Side-chain substitutions in a minibinder against a Campylobacter ModE family regulator

The target is a ModE family transcriptional regulator from Campylobacter, or possibly one domain of it, with the sequence: MQLSARNQLLVEISEVKRGAVNSEIIAKLDEGENLRAIITEQSEEALGLTVNKKVLFIFKASSVILGKVSNEKDLLISAANKIKGKVCDIKLGAVNAEVIIQTRSNHKISSIITNESVKNLDIKMGDEVLALIKASNILIGVNK

The starting design is a minibinder of 73 residues: GEEENLEYYEELIDLLDEAIEILEEEGDKEKAFSLYFEFQEKKQEGSKKGLELTPEQAEEVEEKSDEFLDLLQ

A model of the two together, with the target as the first chain:
């Protein structure tokens, strides 16, 4: 387990919402599921972000929050990304665990949480969980 | 097959090693990241085709990927 582990998702931009200070970049994760990143307008322009461009969304595993909810609509939280997945791996360390979830489109998202959190949430293989990811925690990488 | 899986692993590692080498020796972040982006494309393509890495190979790929991103910072 790497405590500095990162998620790197190769995704396609579906929408660019350019603002005066910030731009919101929306990428298709799966049919009906999107990932949203918020970067500066200057970065959006410099990176040449356009619809249909393939990009890397990069975010730390330690920045991914896991929740277990029966209905995600009842979750009132400011995280722009609420991604459903099934627990497909749990890698226990001394004090932290890496929990890997698999989305419907077979993307894998890694979250690093405390062993205490795994116990308190009763996270088990096959559980359906919600990955909460702030749009401002996502870095965007492009090719050229 | 076993041969395709080995070729998949070797291609991923070669791309990562080259990307890291360019960062460490040349400092050309754009060229290095282009190779890293290609690594990610090949990894996704192989996964869709059902190509597999052993647990040890997967760990090595993850470690080198994280090393590259740390160096890029």
């Amino acid at each position: 387990m790497q405590l500095s582990a990162r998620n790197q998702l190769l995704v396609e931009i579906s929408e660019v919402k350019r603002g005066a200070v910030n731009s919101e970049i929306i990428a298709k994760l799966d049919e009906g599921e999107n990932l949203r990143a918020i970067i500066t307008e200057q970065s959006e322009e410099a990176l040449g972000l356009t619809v249909n461009k393939k990009v890397l969304f990069i975010f730390k595993a330690s920045s991914v929050i896991l929740g277990k909810v029966s209905n995600e609509k009842d979750l009132l939280i400011s995280a722009a990304n609420k991604i459903k997945g099934k627990v497909c791996d749990i890698k226990l360390g001394a004090v932290n665990a890496e929990v890997i979830i698999q989305t419907r489109s077979n993307h894998k998202i890694s979250s690093i949480i405390t062993n205490e959190s795994v116990k308190n949430l009763d996270i088990k293989m096959g559980d359906e969980v919600l990955a909460l990811i702030k749009a401002s925690n996502i870095l965007i990488g492009v090719n050229k | 097959g076993e041969e395709e899986n080995l070729e998949y692993y070797e291609e991923l590692i070669d791309l990562l090693d080259e990307a890291i080498e360019i960062l460490e020796e040349e400092g050309d972040k754009e060229k290095a990241f282009s190779l890293y982006f290609e690594f990610q494309e090949k990894k996704q393509e192989g996964s869709k085709k059902g190509l597999e890495l052993t647990p040890e190979q997967a760990e090595e790929v993850e470690e080198k990927s994280d090393e590259f991103l740390d160096l890029l910072q």

The site is formed largely by strands of the target, which present the hydrophobic Leu10, Val55, Leu56 and Ile58, along with Gly141 and the polar or charged Arg6, Gln8, Lys54, Lys91 and Glu98. Target loops add Gln2, Ser4, Ala5, Val142 and Asn143. The binder meets this surface with its second and third helices. All structures and outcomes here come from computational prediction, and none is measured in an assay. Each mutant is compared with the best design so far, called the parent sequence, and residues belong to the binder unless identified as the target's.

Glu41Gln, in helix 2, scores below the parent sequence. Both side chains rest against target Leu10, so the substitution removes a negative charge while preserving that contact. Nearby, Phe37 loses touch with target Lys54, which may contribute, but the contacts of position 41 itself do not explain the decline.

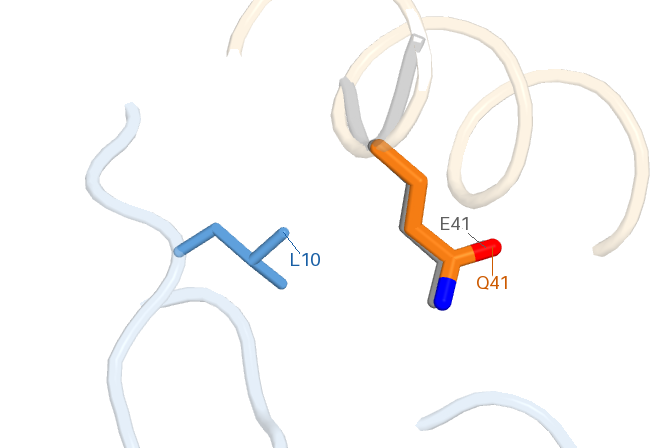
Glu41Gln beside target Leu10, with the old side chain in gray, the new one in orange and the target in blue. These views use one predicted model apiece and draw its polar contacts as dashes; only those that persist from model to model count as bonds in the text.

Phe33Leu, also in helix 2, comes out far behind in the prediction. The phenylalanine lies against target Gly141 and Val142, whereas the mutant cannot be placed on the target with confidence. Glycine leaves backbone exposed for a flat ring to cover, and a shorter, branched side chain probably cannot do the same job.

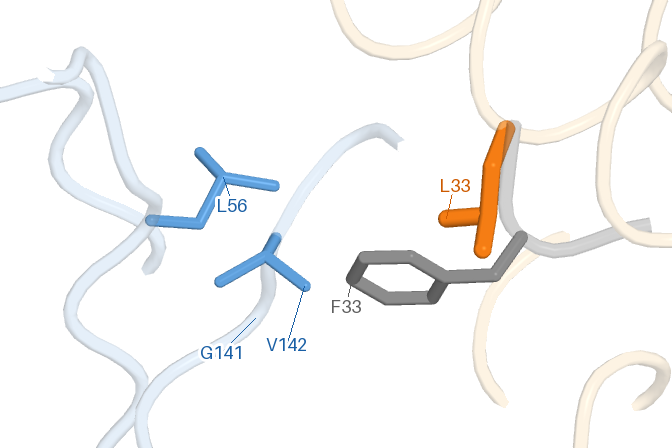
Phe33Leu with target Leu56, Gly141 and Val142.

In helix 3, Leu69Arg scores far below the parent sequence. Leucine fits against target Arg6, Gln8 and Ile58, and arginine retains only the glutamine contact. Tyr36 trades target Leu56 for packing and a hydrogen bond with target Gln8, while Phe33 loses target Val142. A positive charge seems ill suited to a spot bounded by an isoleucine and another arginine.

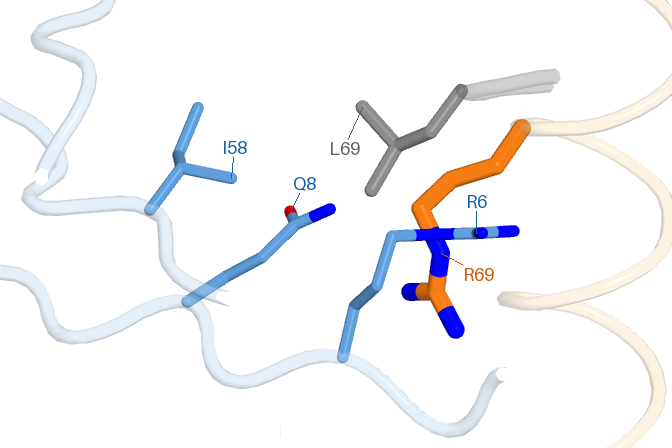
Leu69Arg among target Arg6, Gln8 and Ile58.

The helix 2 double mutant Glu30Asp/Tyr36Phe comes out ahead in the prediction and becomes the parent sequence. Glu30 only grazes target Lys144, and Asp30 has no lasting partner. Phe36 keeps the ring contact with target Leu56 while shedding the hydroxyl, and Asp66 gains a hydrogen bond to target Gln8. A less polar ring may suit the leucine surface, but the gain cannot be assigned to either substitution alone.

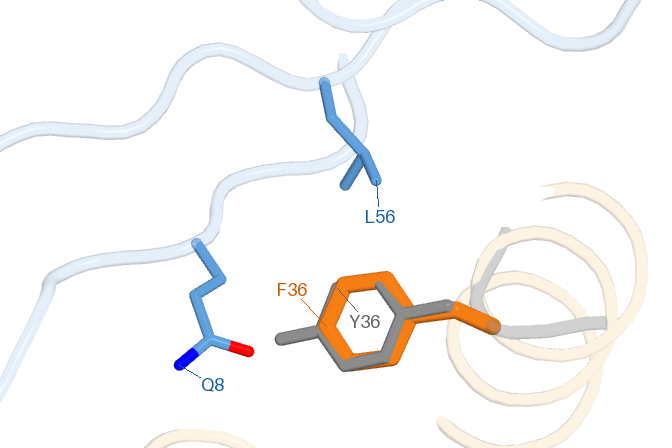
Tyr36Phe with target Gln8 and Leu56.

Leu12Met scores about level with the parent sequence and is not retained. Neither side chain at this helix 1 position makes a stable contact with the target, consistent with a mild hydrophobic exchange away from the interface.

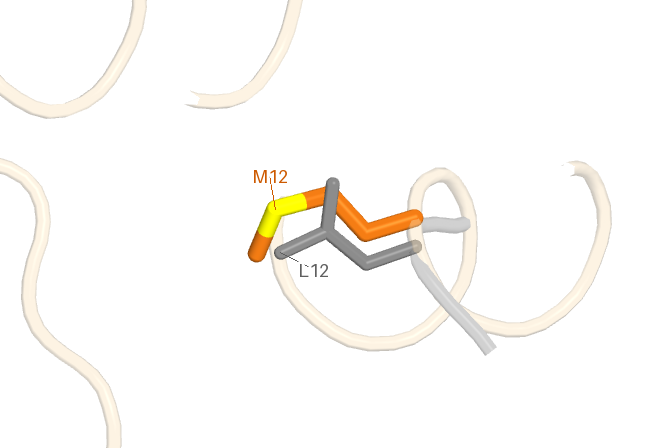
Leu12Met, with no target residue close enough to draw.

Ser47Thr/Glu56Ala likewise leaves the prediction essentially unchanged, and the parent sequence stands. The mutant adds a methyl group in helix 2 and removes a carboxylate in helix 3, but neither position engages the target steadily before or after.

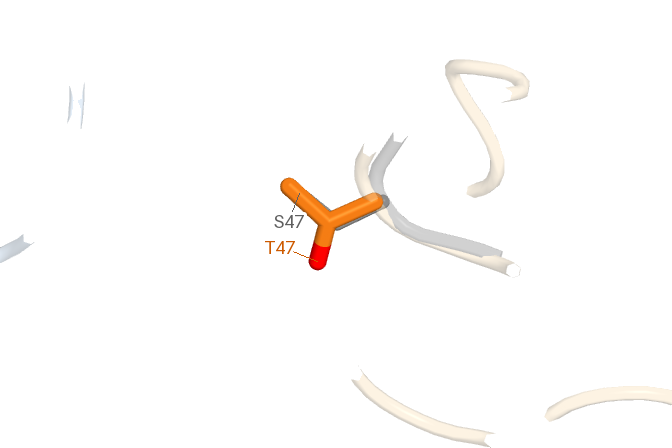
Ser47Thr, with no target residue within drawing range.

Phe33Leu/Leu69Phe is predicted to bind much more weakly. Phe33 in this parent sequence covers target Leu56, Gly141 and Val142, whereas Leu33 merely brushes target Val142 and Asn143. Phe69 keeps the partners of the leucine it replaces. Although Phe36 picks up target Gln8 and Phe37 target Gly141, hydrogen bonds disappear from Ser34 to target Asn143 and from Ser65 and Asp66 to target Gln8. The earlier result for Phe33Leu suggests that it could account for the loss, leaving the effect of Leu69Phe unresolved.

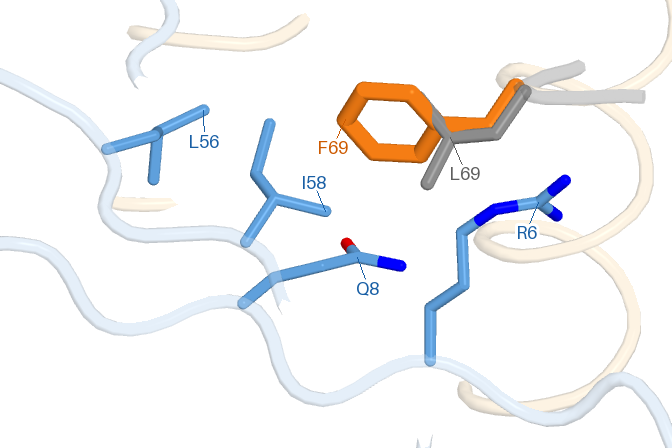
Leu69Phe with target Arg6, Gln8, Leu56 and Ile58.

With Gln40His in helix 2, the design scores above the parent sequence and replaces it. Glutamine forms a hydrogen bond to target Gln8 and touches target Leu56. Histidine preserves both interactions and adds packing against target Gln8 and Leu10. Its compact ring offers polar nitrogens and a flat face together, which plausibly suits this boundary between an amide and a leucine patch.

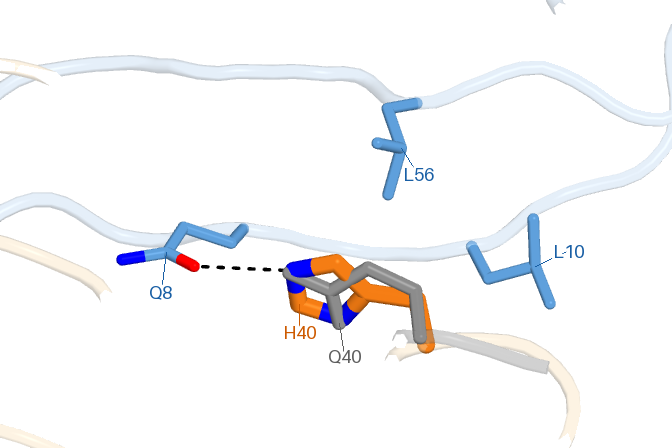
Gln40His with target Gln8, Leu10 and Leu56.

Asp66Asn, in helix 3, is predicted to bind more tightly and is carried forward. The aspartate touches target Ala5 and forms hydrogen bonds to target Gln8 and the backbone of target Arg6. Asparagine keeps all of these and adds a hydrogen bond to target Gln2. The likely advantage is that an amide can both donate and accept hydrogen bonds, and costs less to shield from water than a carboxylate.

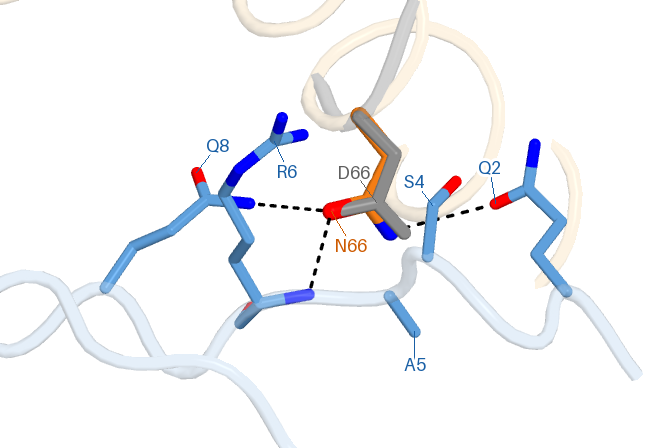
Asp66Asn with target Gln2, Ser4, Ala5, Arg6 and Gln8.

At the adjacent position, Ser65Asn scores far below the new parent sequence. Either residue forms a hydrogen bond to target Gln8, but the neighboring Asn66 loses its contact with target Ala5 and its bonds to target Gln8 and the target Arg6 backbone. New packing of Asn66 on target Gln2 and Phe33 on target Ile58 does not compensate. The larger side chain appears to disturb the polar network next to it.

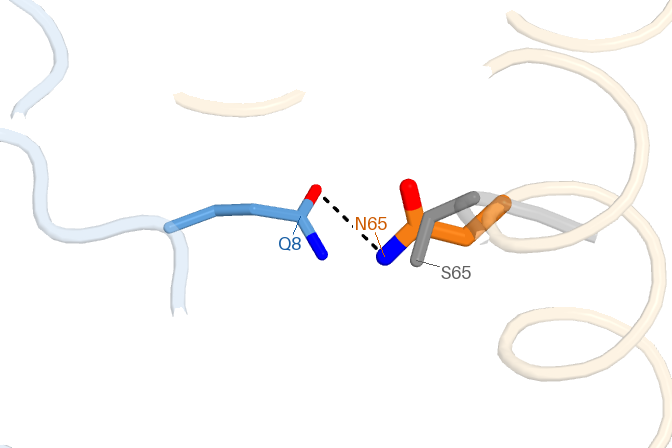
Ser65Asn beside target Gln8.

Phe37Trp, in helix 2, comes out behind in the prediction. Both rings contact target Leu10, Lys54, Val55, Leu56, Val142 and Asn143. With tryptophan, however, Phe33 loses target Leu56 and Ser34 loses its hydrogen bond to target Asn143, although Lys48 also escapes a like-charge approach to target Lys54. The bulkier indole finds no new partner and may push its neighbors out of position.

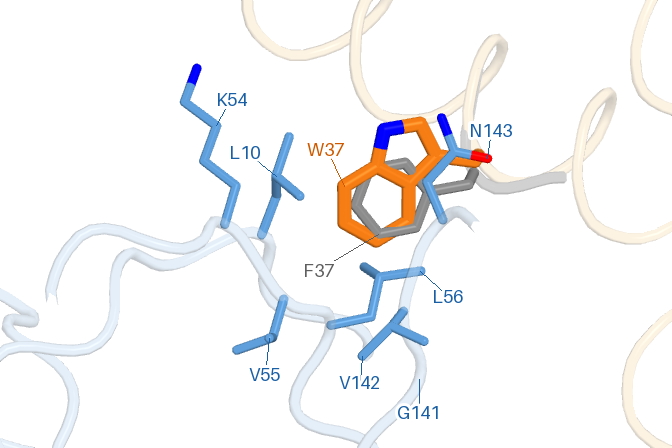
Phe37Trp with target Leu10, Lys54, Val55, Leu56, Gly141, Val142 and Asn143.

Weaker binding is predicted for Phe33Val/Asp70Tyr. Val33 gives up the ring's packing and only skims target Val142 and Asn143, while Tyr70 in helix 3 replaces a salt bridge to target Arg6 with a marginal contact. Ser34 loses its bond to target Asn143 and Gln44 its packing on target Leu10, though Phe37 gains target Gly141 and Lys48 is no longer near target Lys54. Both substitutions remove plausible sources of binding, and their shares cannot be separated.

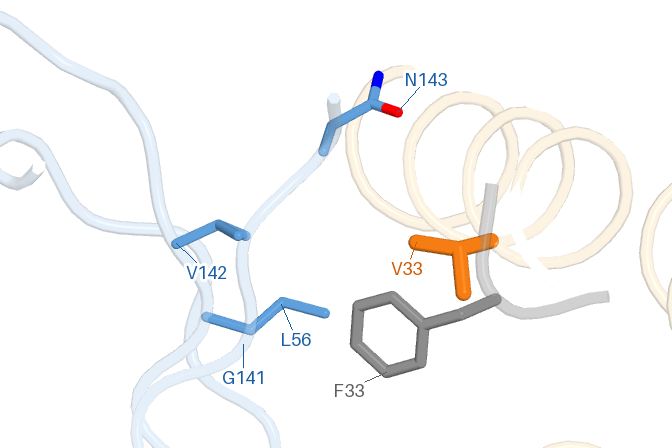
Phe33Val with target Leu56, Gly141, Val142 and Asn143.

Phe37Val/Glu63Tyr scores below the parent sequence. Of the broad surface covered by Phe37, valine reaches only target Asn143. In helix 3, Tyr63 settles against target Gln2, which the glutamate scarcely reaches. The lost aromatic packing probably outweighs this addition, although neither substitution is tested alone.

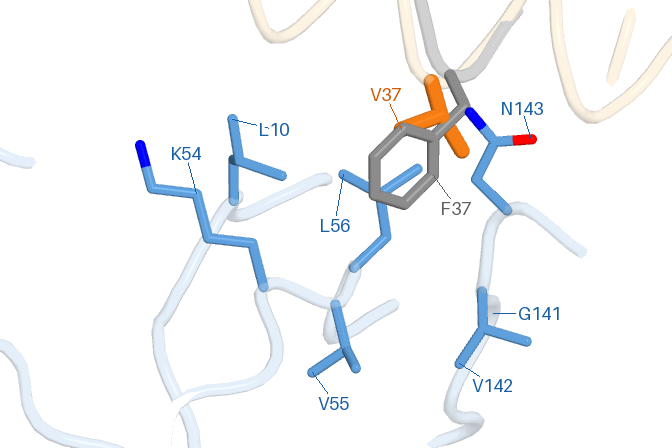
Phe37Val with target Leu10, Lys54, Val55, Leu56, Gly141, Val142 and Asn143.

The His40Tyr mutant falls far behind in the prediction. Histidine bonds to target Gln8 and lies against target Leu10 and Leu56, but tyrosine yields no reliable bound arrangement for comparison. One possible reading is that the longer phenol side chain does not fit where glutamine and histidine do.

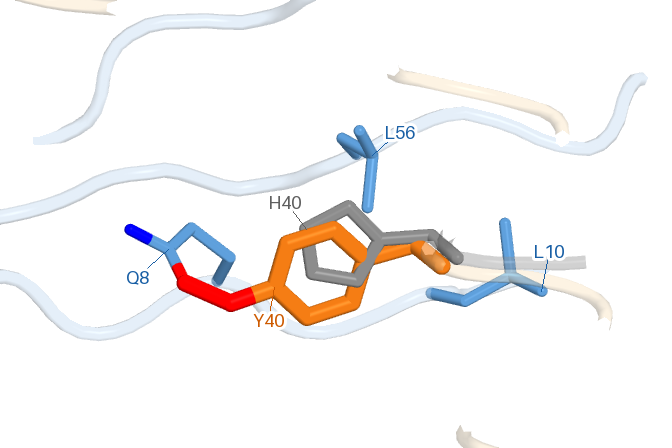
His40Tyr with target Gln8, Leu10 and Leu56.

Phe36Met is predicted to bind more weakly than the parent sequence. Methionine loses the contact with target Leu56 and comes only just within reach of target Gln8. Asn66 also loses its hydrogen bond to that glutamine, and Lys48 moves clear of target Lys54. Hydrophobicity alone seems insufficient here, since the flexible chain does not reproduce the packing of either aromatic ring.

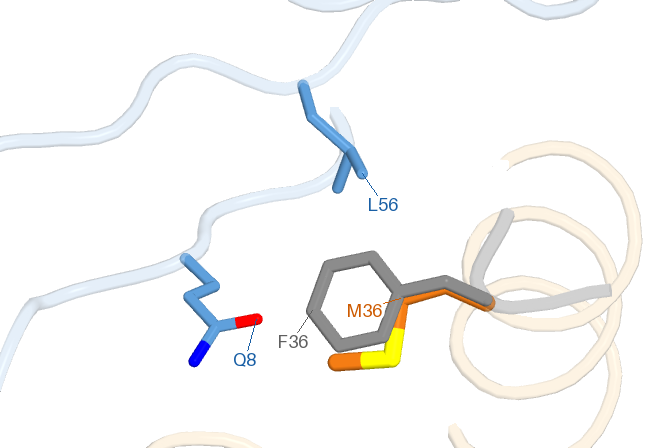
Phe36Met with target Gln8 and Leu56.

Glu62Ala, in helix 3, makes no appreciable difference to the prediction and is not adopted. The glutamate forms a salt bridge with target Lys91 but also sits near the negative charge of target Glu98. Alanine has neither interaction, so the lost attraction and relieved repulsion may roughly cancel, or both may be weak.

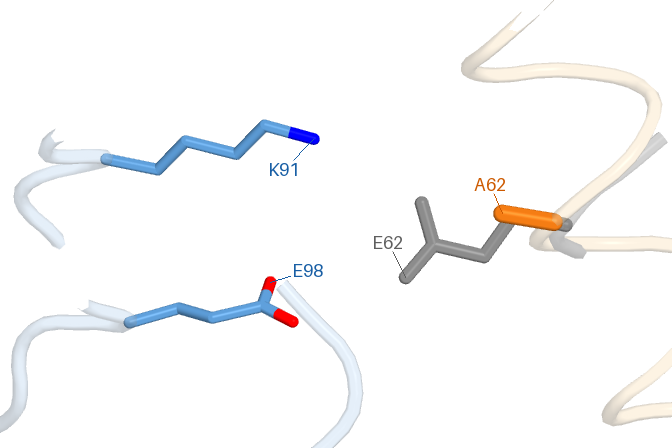
Glu62Ala with target Lys91 and Glu98.

Phe36Thr scores far below the parent sequence. Threonine gives up target Leu56 and finds no consistent partner. As with methionine, Asn66 loses its bond to target Gln8 and Lys48 parts from target Lys54, but now Leu69 also loses target Ile58. A small polar residue probably leaves a gap that loosens the surrounding interface.

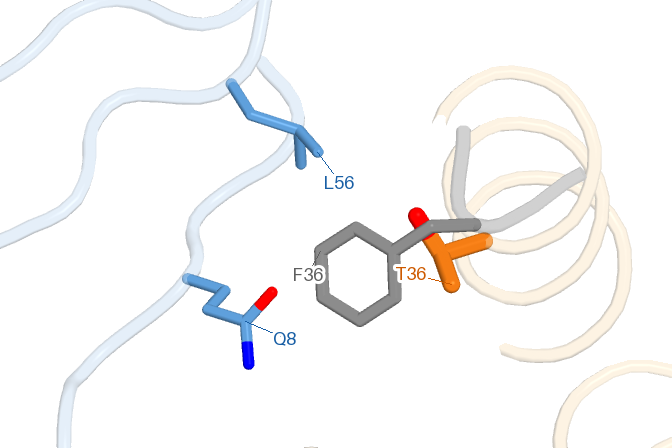
Phe36Thr with target Gln8 and Leu56.

For Leu69Lys, the predicted binding is much weaker. Lysine still touches target Gln8 and forms hydrogen bonds to it and to the backbone of target Arg6, but the leucine's packing on target Arg6 and Ile58 is gone. His40 loses its bond to target Gln8, Phe36 shifts from target Leu56 to that glutamine, and Phe33 loses target Val142. As with arginine, new polar bonds appear to be a poor exchange for hydrophobic packing.

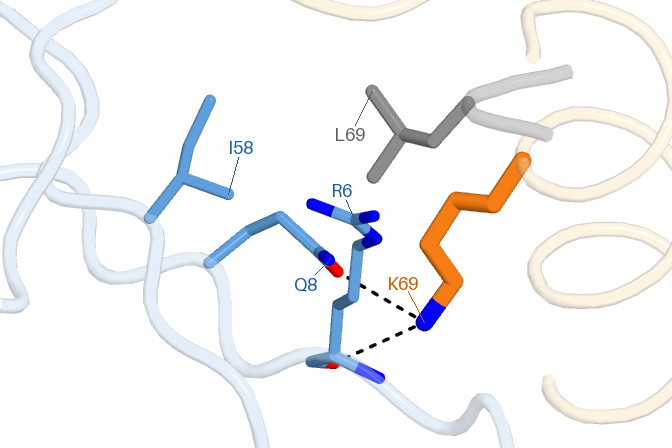
Leu69Lys among target Arg6, Gln8 and Ile58.

The best design overall carries Glu30Asp/Tyr36Phe/Gln40His/Asp66Asn. It scores far above the starting design, and its interface is predicted with confidence. Its sequence is: GEEENLEYYEELIDLLDEAIEILEEEGDKDKAFSLFFEFHEKKQEGSKKGLELTPEQAEEVEEKSNEFLDLLQ

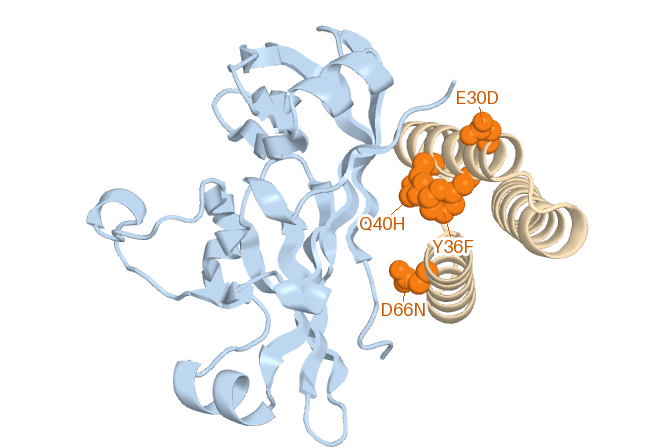
The final complex, with the target in pale blue, the binder in pale orange and side chains that differ from the start as orange spheres.

Against this target, the predictions favor an aromatic face on helix 2, with Phe33 over target Leu56, Gly141 and Val142, Phe36 on target Leu56, and Phe37 spanning the patch between target Leu10 and Asn143. Leu69 extends the hydrophobic contact to target Ile58. Around target Gln8 they favor compact polar side chains: histidine at 40, serine at 65 and asparagine at 66. Glutamate is preferred to glutamine at 41. Ser34, Gln44 and Asp70 add polar links to target Asn143, the target Leu10 backbone and target Arg6, respectively, though their individual worth is untested, while positions 12, 47, 56 and 62 tolerate the substitutions tried.

The predictions disfavor non-aromatic replacements for the three phenylalanines, a positive charge at 69, and extra bulk in the form of tryptophan at 37, tyrosine at 40 or asparagine at 65. They favor a new contact when it leaves the existing packing and the hydrogen bonds around target Gln8 intact.